A helical minibinder against a Priestia koreensis post-transcriptional regulator

The starting design was a 91-residue minibinder that laid two helices against a helical surface of a post-transcriptional regulator from Priestia koreensis, or possibly one domain of that protein. All structures and binding outcomes here were predicted, not measured.

Target sequence: MPMYEEDYKRLLPVIQSKVEEFKLFGYGHVEFEEIWSFLCNKKWKKEKAVPPLYQAVNDVLSTKISDVMNYMTMESFKSSASTKMSDLGDLSDLFS

Starting design: DEEEEEEEEEEEEEEEEEGGGSKKSRLRRRFRRMKRKLKRILKKQFRIIKDLMSPEGDEEDLKPVQKPHIERAPEAMQELEEKYQEALNNN

Backbone model:
Amino acid sequence: MPMYEEDYKRLLPVIQSKVEEFKLFGYGHVEFEEIWSFLCNKKWKKEKAVPPLYQAVNDVLSTKISDVMNYMTMESFKSSASTKMSDLGDLSDLFS
Amino acid sequence: DEEEEEEEEEEEEEEEEEGGGSKKSRLRRRFRRMKRKLKRILKKQFRIIKDLMSPEGDEEDLKPVQKPHIERAPEAMQELEEKYQEALNNN
Repeated sequence: MPMYEEDYKRLLPVIQSKVEEFKLFGYGHVEFEEIWSFLCNKKWKKEKAVPPLYQAVNDVLSTKISDVMNYMTMESFKSSASTKMSDLGDLSDLFS
Repeated sequence: DEEEEEEEEEEEEEEEEEGGGSKKSRLRRRFRRMKRKLKRILKKQFRIIKDLMSPEGDEEDLKPVQKPHIERAPEAMQELEEKYQEALNNN
């Protein structure tokens, strides 16, 4: 369930074009959801909302692959730590 | 769109010349094709800005978005050139 559904729909074609741009540079594993998550949870975190459309479009187009990859790495660290703390019960199923 | 057809033809030419060309020549042709694809992507982004920001044709709303995007295009081209230079140095 994407947050800010109307903004999500309006930005969809812009973000897709950015996915194509990253794919051209060899980063085809960076997909729509990674870019959207970066914008919502890192770029726009302090604003707690999507900025006005013209600013949001500029933020999408100015996104650099290094920023998204750093964010994905940090999210991987957070997910790993959360898995250790909150998913210990689930891990017992995997130890069979 | 004939621009997309031209890109497909260049890919086929690149594959055939790969068998007959040097690594440096193949790298140069590959990055020339990537540069053309990048230009197409940048043009698509410009058109998306126009369609999204001003469906009624209000030109004043477009300027704050289109101008920064036009200025960012040289940066994207420079990034592609740097990737090309890295590929040359790794060979």

On the binder's first helix, M34, K37, L38 and I41 gathered around target L24, K44 formed a salt bridge with target E20, and Q45 hydrogen-bonded to target S17 and E21. Farther along, binder I48, I49 and M53 met a largely hydrophobic stretch comprising target P13, V14, L61, L53 and Y54. The second helix ran from target Y54 past N58 and L61 to F25. Each step made replacements in the binder and was compared with the reference, the best design up to that point.

Step 1 made Q45W/M53W/R72W/A76H, and all told the variant was predicted to bind far more weakly. No reliable pose emerged. Binder Q45 had hydrogen-bonded to target S17 and E21, R72 to target N58, and M53 had rested on target L53 and Y54. Three bulky indoles and a histidine plausibly crowded the interface while removing its polar links. The starting design remained the reference.

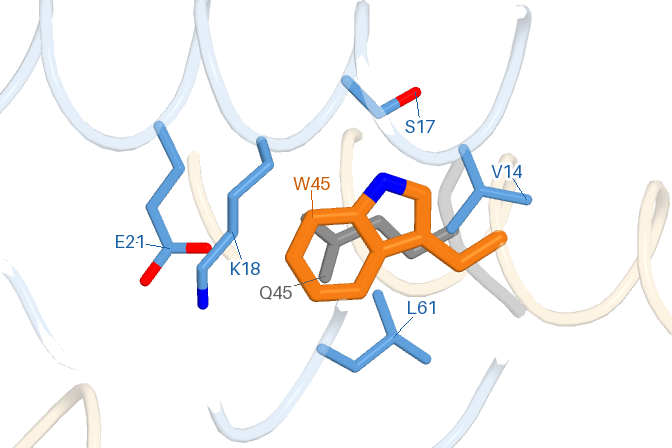
Q45W beside target S17, E21 and L61, with the old side chain gray, the new one orange and target residues blue. Here and below, any dashes link polar atoms that lie close in one sampled model; the text goes by what most predictions agree on, which may be fewer bonds.

Step 2 made I48L/M53L/A76L, and predicted affinity was higher. Binder L76 packed on target F25, which alanine had hardly reached. Binder L53 kept the contacts with target L53 and Y54, and L48 lay on target P13. Better cover of the F25 ring may have offset the loss of binder R72's hydrogen bond to target N58, although no replacement was isolated. All three were carried forward.

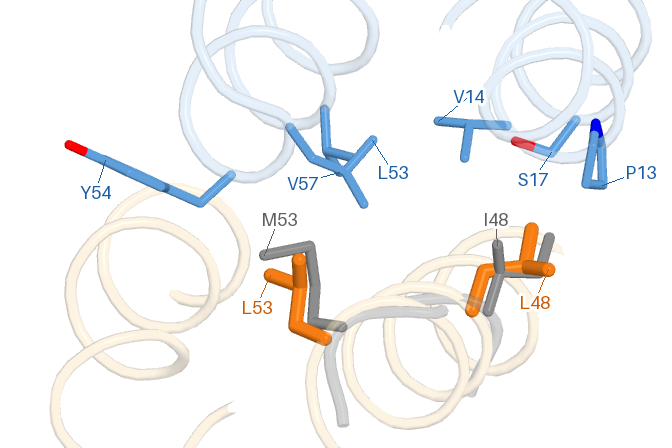
I48L and M53L near target P13, V14, L53 and Y54.

Step 3, S25G/P64M, amounted to a predicted improvement. Binder position 25 had no lasting target contact with either residue. P64 had only grazed target N58, whereas M64 lay against target Y54. A flexible nonpolar chain suits an aromatic surface, making this the likelier contributor, though an indirect effect of the glycine was not excluded. The pair entered the reference.

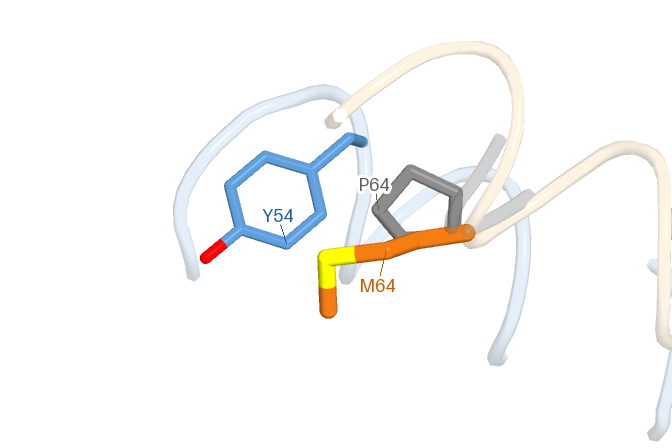
P64M beside target Y54.

Once M34H was made in step 4, the binder was expected to bind about as before. Histidine packed on target L24 just as methionine had, suggesting that this contact could tolerate a more polar side chain of similar size. The reference kept M34.

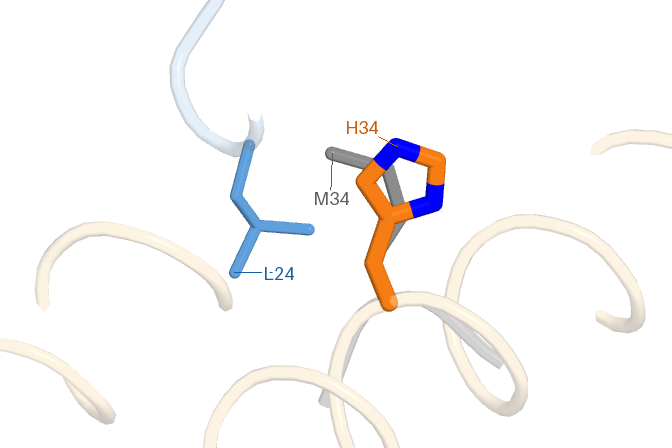
M34H beside target L24.

Step 5 made Q45L/L48F/V65W/E79V, and overall the variant was computed to bind far more weakly. Binder L45 still packed near target S17 and L61 but could not hydrogen-bond to S17 or E21. W65 scarcely met target Y54 and N58, V79 slipped away from target F25, and F48 stayed on target P13 and V14. Binder K44's salt bridge also disappeared. New packing elsewhere evidently did not make up for these losses, and the set was discarded.

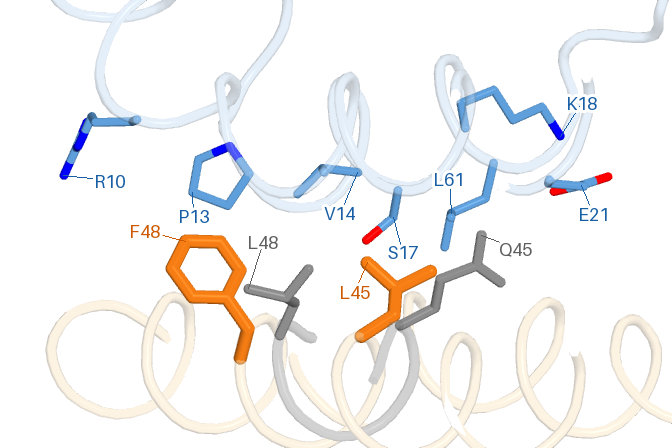
Q45L and L48F near target P13, V14, S17, E21 and L61.

Step 6 made I41F alone, and modelled affinity was lower. The ring added target L24 to the contacts with target E20 and E21, but binder M34 and L38 lost their hold on L24, and K44 lost its salt bridge to E20. The larger side chain appeared to displace its neighbours, so I41 stayed.

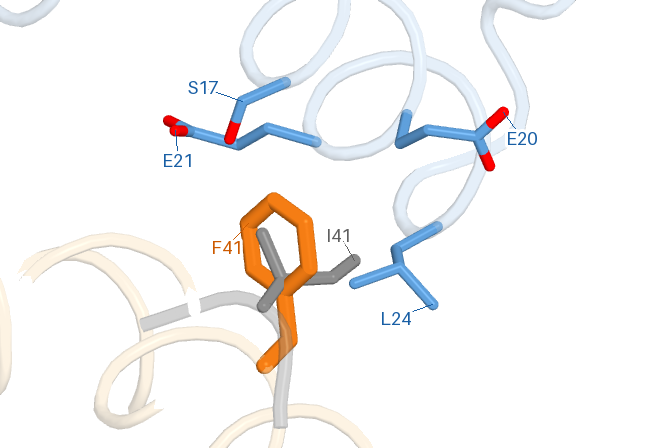
I41F among target E20, E21 and L24.

The predicted result of step 7, D61R, was an improvement. Both residues packed on target Y54, and binder V65 lost its contact with target V57, so the contacts alone did not explain the gain. Arginine can lie along an aromatic ring more favorably than aspartate, which may have mattered. Binder R61 joined the reference.

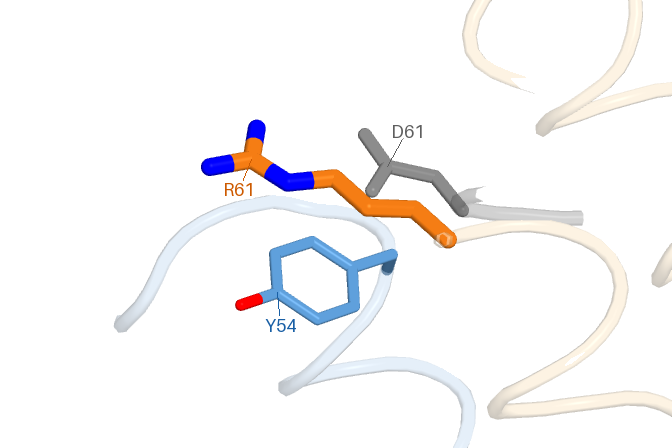
D61R beside target Y54.

With E11K/G21P/F31Y/K44R in place in step 8, the binder was predicted to bind more tightly. Binder Y31 packed on target F95, in the loop near the target's C-terminus, where F31 had made no stable contact. R44 preserved the salt bridge to target E20, and the two binder loop positions stayed off the target. The new aromatic contact was a plausible contributor but was not isolated. All four replacements were retained.

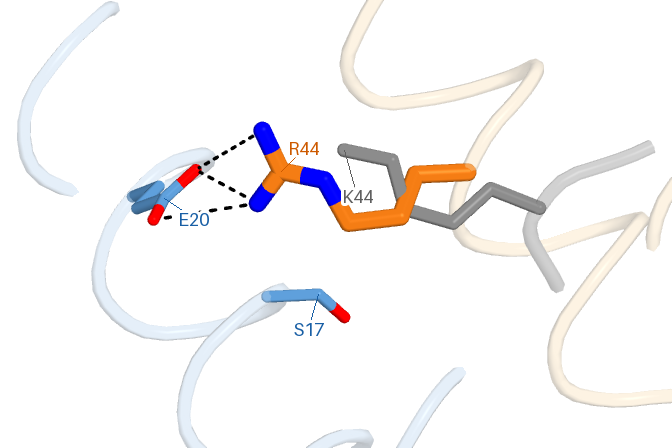
K44R near target S17 and E20.

Step 9 made Y31F/L48V/R72A/A87G, and on balance the variant was expected to bind far more weakly. Binder Y31 and A87 had both touched target F95, and their replacements did not. Alanine also gave up R72's packing on target L61 and its hydrogen bond to that residue's backbone. Only V48 kept its contacts, with target P13 and V14. Losses at two separate sites probably added together, and the reference stood.

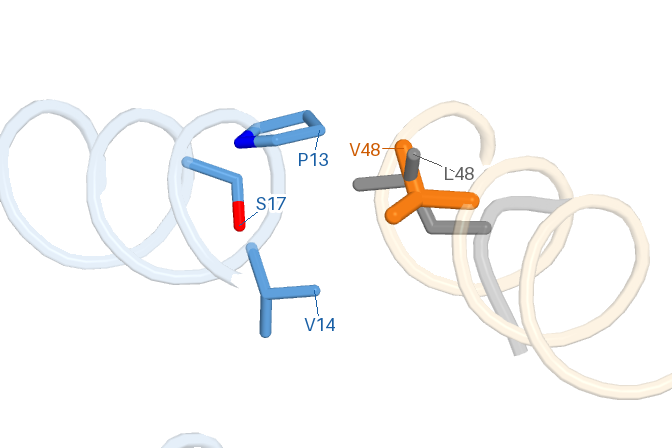
L48V near target P13, V14 and S17.

Step 10 made V65M, and computed affinity was lower. Valine had packed on both target Y54 and N58, while methionine met only Y54. A new salt bridge between binder R72 and target E21 did not compensate. Together with the poor contact made by tryptophan in step 5, this suggested a site suited to a compact side chain, and V65 was kept.

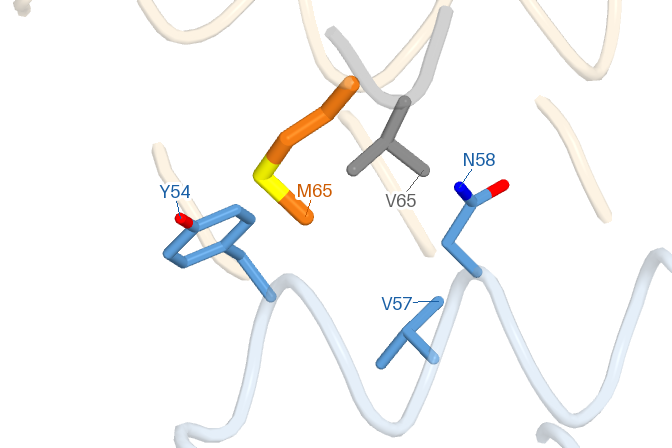
V65M near target Y54, V57 and N58.

Step 11, L38I/Q45N, was a large predicted setback. Binder I38 still packed on target L24 and F25. Asparagine, one methylene shorter than glutamine, held the hydrogen bond to target S17 but lost the one to E21. Binder I41, R72 and L80 also gave up contacts. Glutamine's reach may have helped seat both helices, although the branched isoleucine could have shared the blame. Neither was kept.

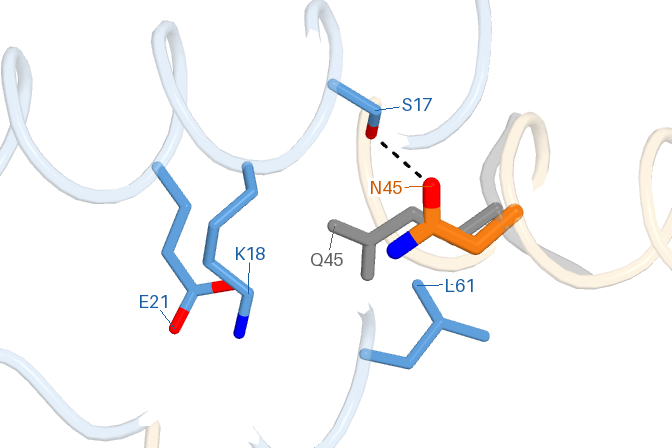
Q45N near target S17, E21 and L61.

Once step 12 had introduced L27I/R44S/R72G/K83A, the binder was modelled as binding far more loosely. It had no dependable pose, so new contacts could not be assigned. In the reference, binder R44 paired with target E20, R72 held target L61, L27 touched target F95, and K83 lay on target L94 and F95. Shortening three long side chains presumably weakened several anchors at once, and the variant was dropped.

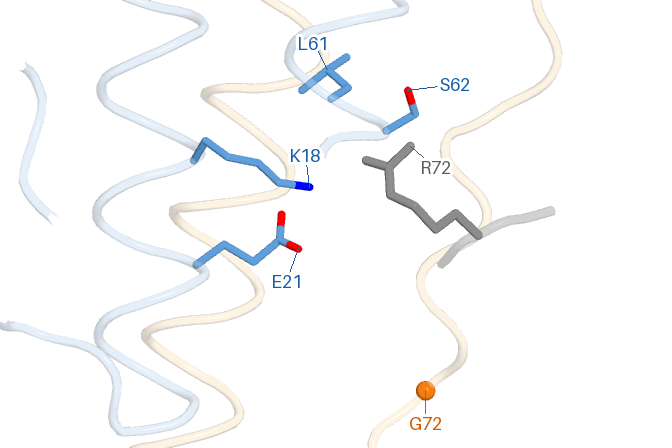
R72G near target E21, L61 and S62, with the variant laid onto the earlier design's pose.

Step 13 made P68N, and all told the variant was predicted to bind no differently. Asparagine hydrogen-bonded to target N58, which proline had only brushed, and binder E56 gained a salt bridge to target R10 and packing on target L53. Exposed polar pairs often gain little over their interactions with water, a possible reason for the flat result. The reference kept P68.

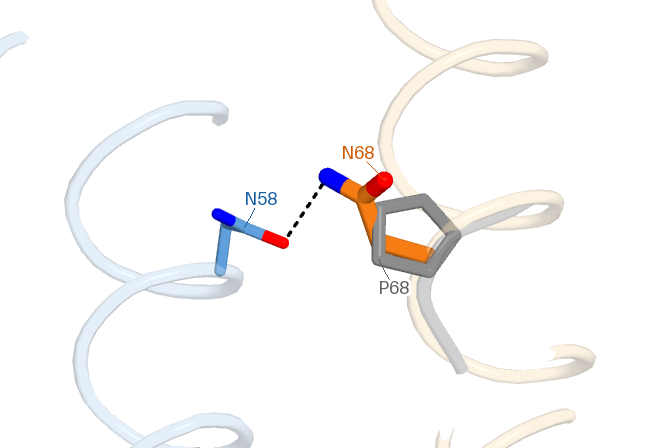
P68N beside target N58.

Step 14 made L27G/L48R/L76I/E79M, and expected affinity was lower. Glycine removed binder L27's contact with target F95. R48 still packed on target P13 and V14 but brought a charge to that nonpolar patch. I76 and M79 both stayed on target F25, with I76 also touching target E21. The first two replacements seemed the likelier costs, and none was carried forward.

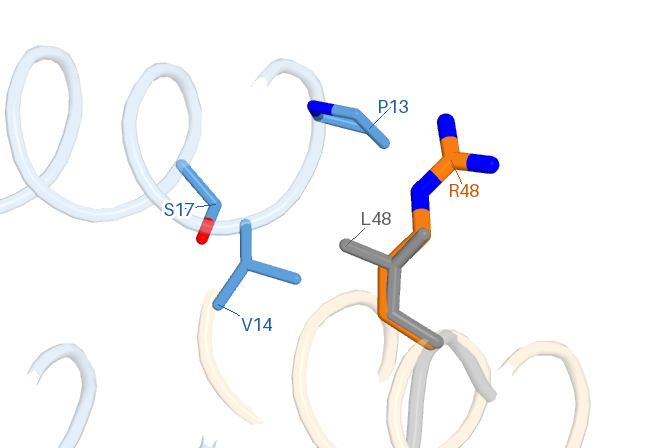
L48R near target P13, V14 and S17.

For step 15, H69Q/R72N/L80K/Y84F, the prediction was a large setback. Binder Q69 gained packing on target L61, but N72 lost both the packing and the backbone hydrogen bond that arginine had made there. F84 no longer met target F95. K80 placed a charged side chain on target F25, and binder E79 left that ring. The second helix thus appeared to loosen at several points, and the reference was unchanged.

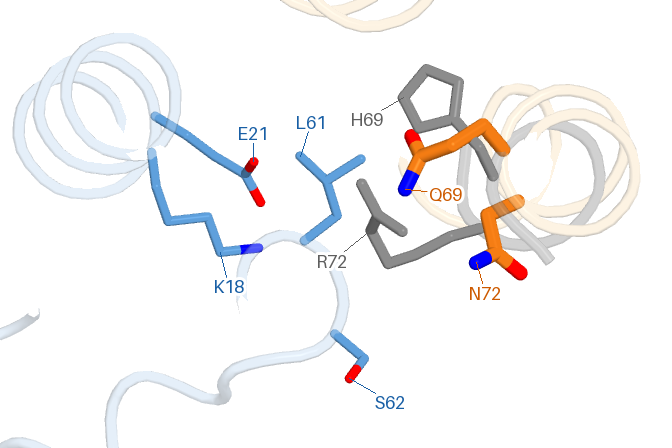
R72N and H69Q near target E21, L61 and S62.

With M34Y/E79V/L80V/Y84F installed in step 16, the binder was computed to bind more loosely. Binder M34 had by then come to span target L24, L94 and F95, whereas tyrosine touched only L24. F84 again failed to keep the F95 contact, while both valines remained on target F25. Thinner cover of the target's C-terminal residues was a reasonable explanation, and the set was not retained.

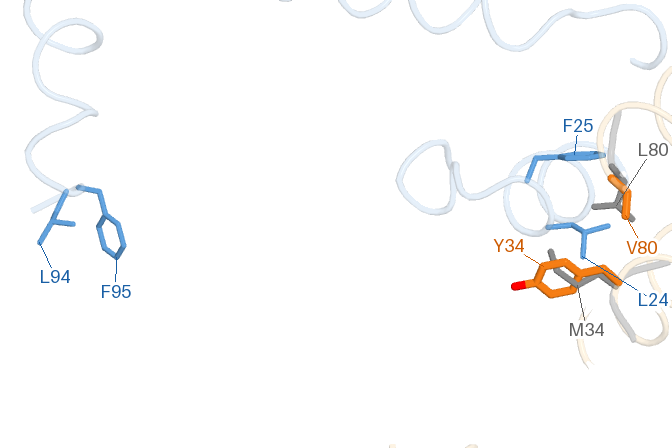
M34Y and L80V near target L24, F25, L94 and F95.

Step 17 made Y31R/L38K/E79P, and taken as a whole the variant was predicted to bind far more weakly. Binder R31 lost target F95, P79 lost target F25, and K38 only skimmed target L24, where leucine had packed on both L24 and F25. Charged residues are a poor match for these hydrophobic surfaces, and proline may also have distorted the second helix. The reference stood.

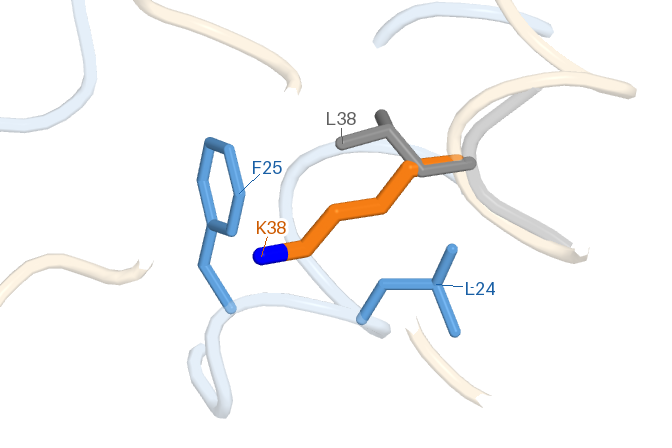
L38K near target L24 and F25.

Step 18 made L53M/A87H, and predicted affinity was lower. Methionine at binder position 53 touched target L53 and Y54 just as leucine had, and binder V65 regained target V57. H87 lacked alanine's contact with target F95. That was the clearer loss, though a poorer methionine fit could not be ruled out. Both replacements were set aside.

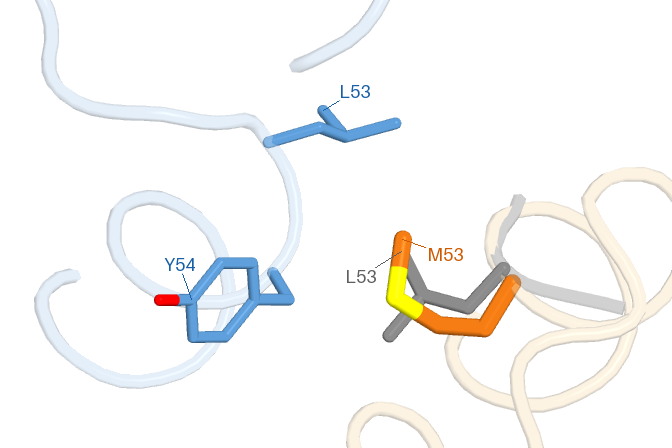
Binder L53M beside target L53 and Y54.

Step 19, R72G/K83A/Y84M, came out as a large predicted setback. The variant could not be placed on the target with confidence. It removed the binder arginine that held target L61 and altered two residues that had covered target F95. As in step 12, which shared R72G and K83A, the combined loss of anchors may have unseated the second helix. The variant was not adopted.

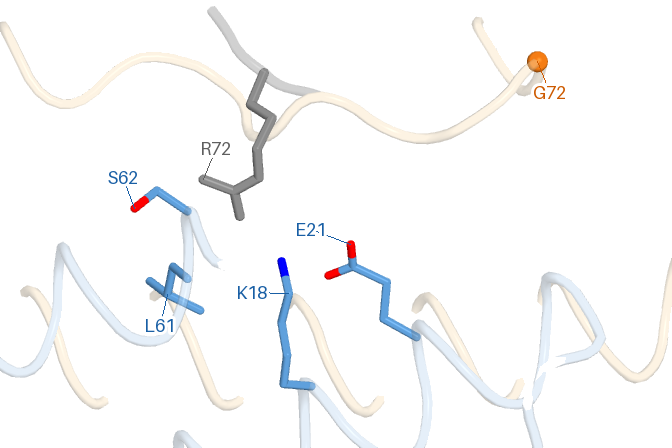
R72G near target E21, L61 and S62, shown with the variant superposed on the earlier design's pose.

The best design overall was the step 8 reference, carrying E11K/G21P/S25G/F31Y/K44R/I48L/M53L/D61R/P64M/A76L. It was predicted to bind far better than the starting design, with a confidently modelled interface.

Final design: DEEEEEEEEEKEEEEEEEGGPSKKGRLRRRYRRMKRKLKRILKRQFRLIKDLLSPEGDEERLKMVQKPHIERAPELMQELEEKYQEALNNN

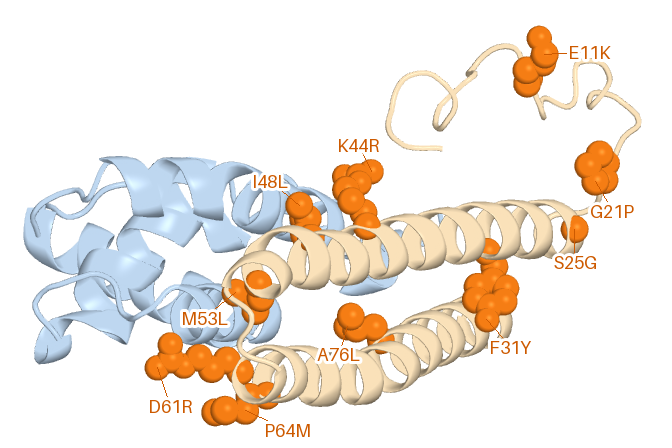
The whole final complex, with the target pale blue, the binder pale orange and side chains that differ from the start shown as orange spheres.

For this target, the predictions favored broad hydrophobic cover secured by a few long polar side chains. Binder M34, L38, L76 and L80 covered target L24 and F25. Binder L27, R30, Y31, M34, K83, Y84 and A87 surrounded target F95, with tyrosine holding that contact where phenylalanine did not. Aliphatic residues at binder positions 48, 49 and 53 suited target P13, V14, L61 and L53, while binder L53, R61, M64 and V65 enclosed target Y54. Single replacements supported arginine over aspartate at binder position 61 and the compact I41 and V65.

The favored polar anchors were a basic residue at binder position 44 for target E20, Q45 for target S17 and E21, and R72 for the backbone of target L61. Every variant that replaced Q45 or R72 had much weaker predicted binding, although neither was replaced alone. The predictions argued against shortening these anchors, adding bulk at binder positions 41 and 65, putting charge on the hydrophobic patches, or thinning the cover of target F95. An extra hydrogen bond to target N58 brought no predicted benefit.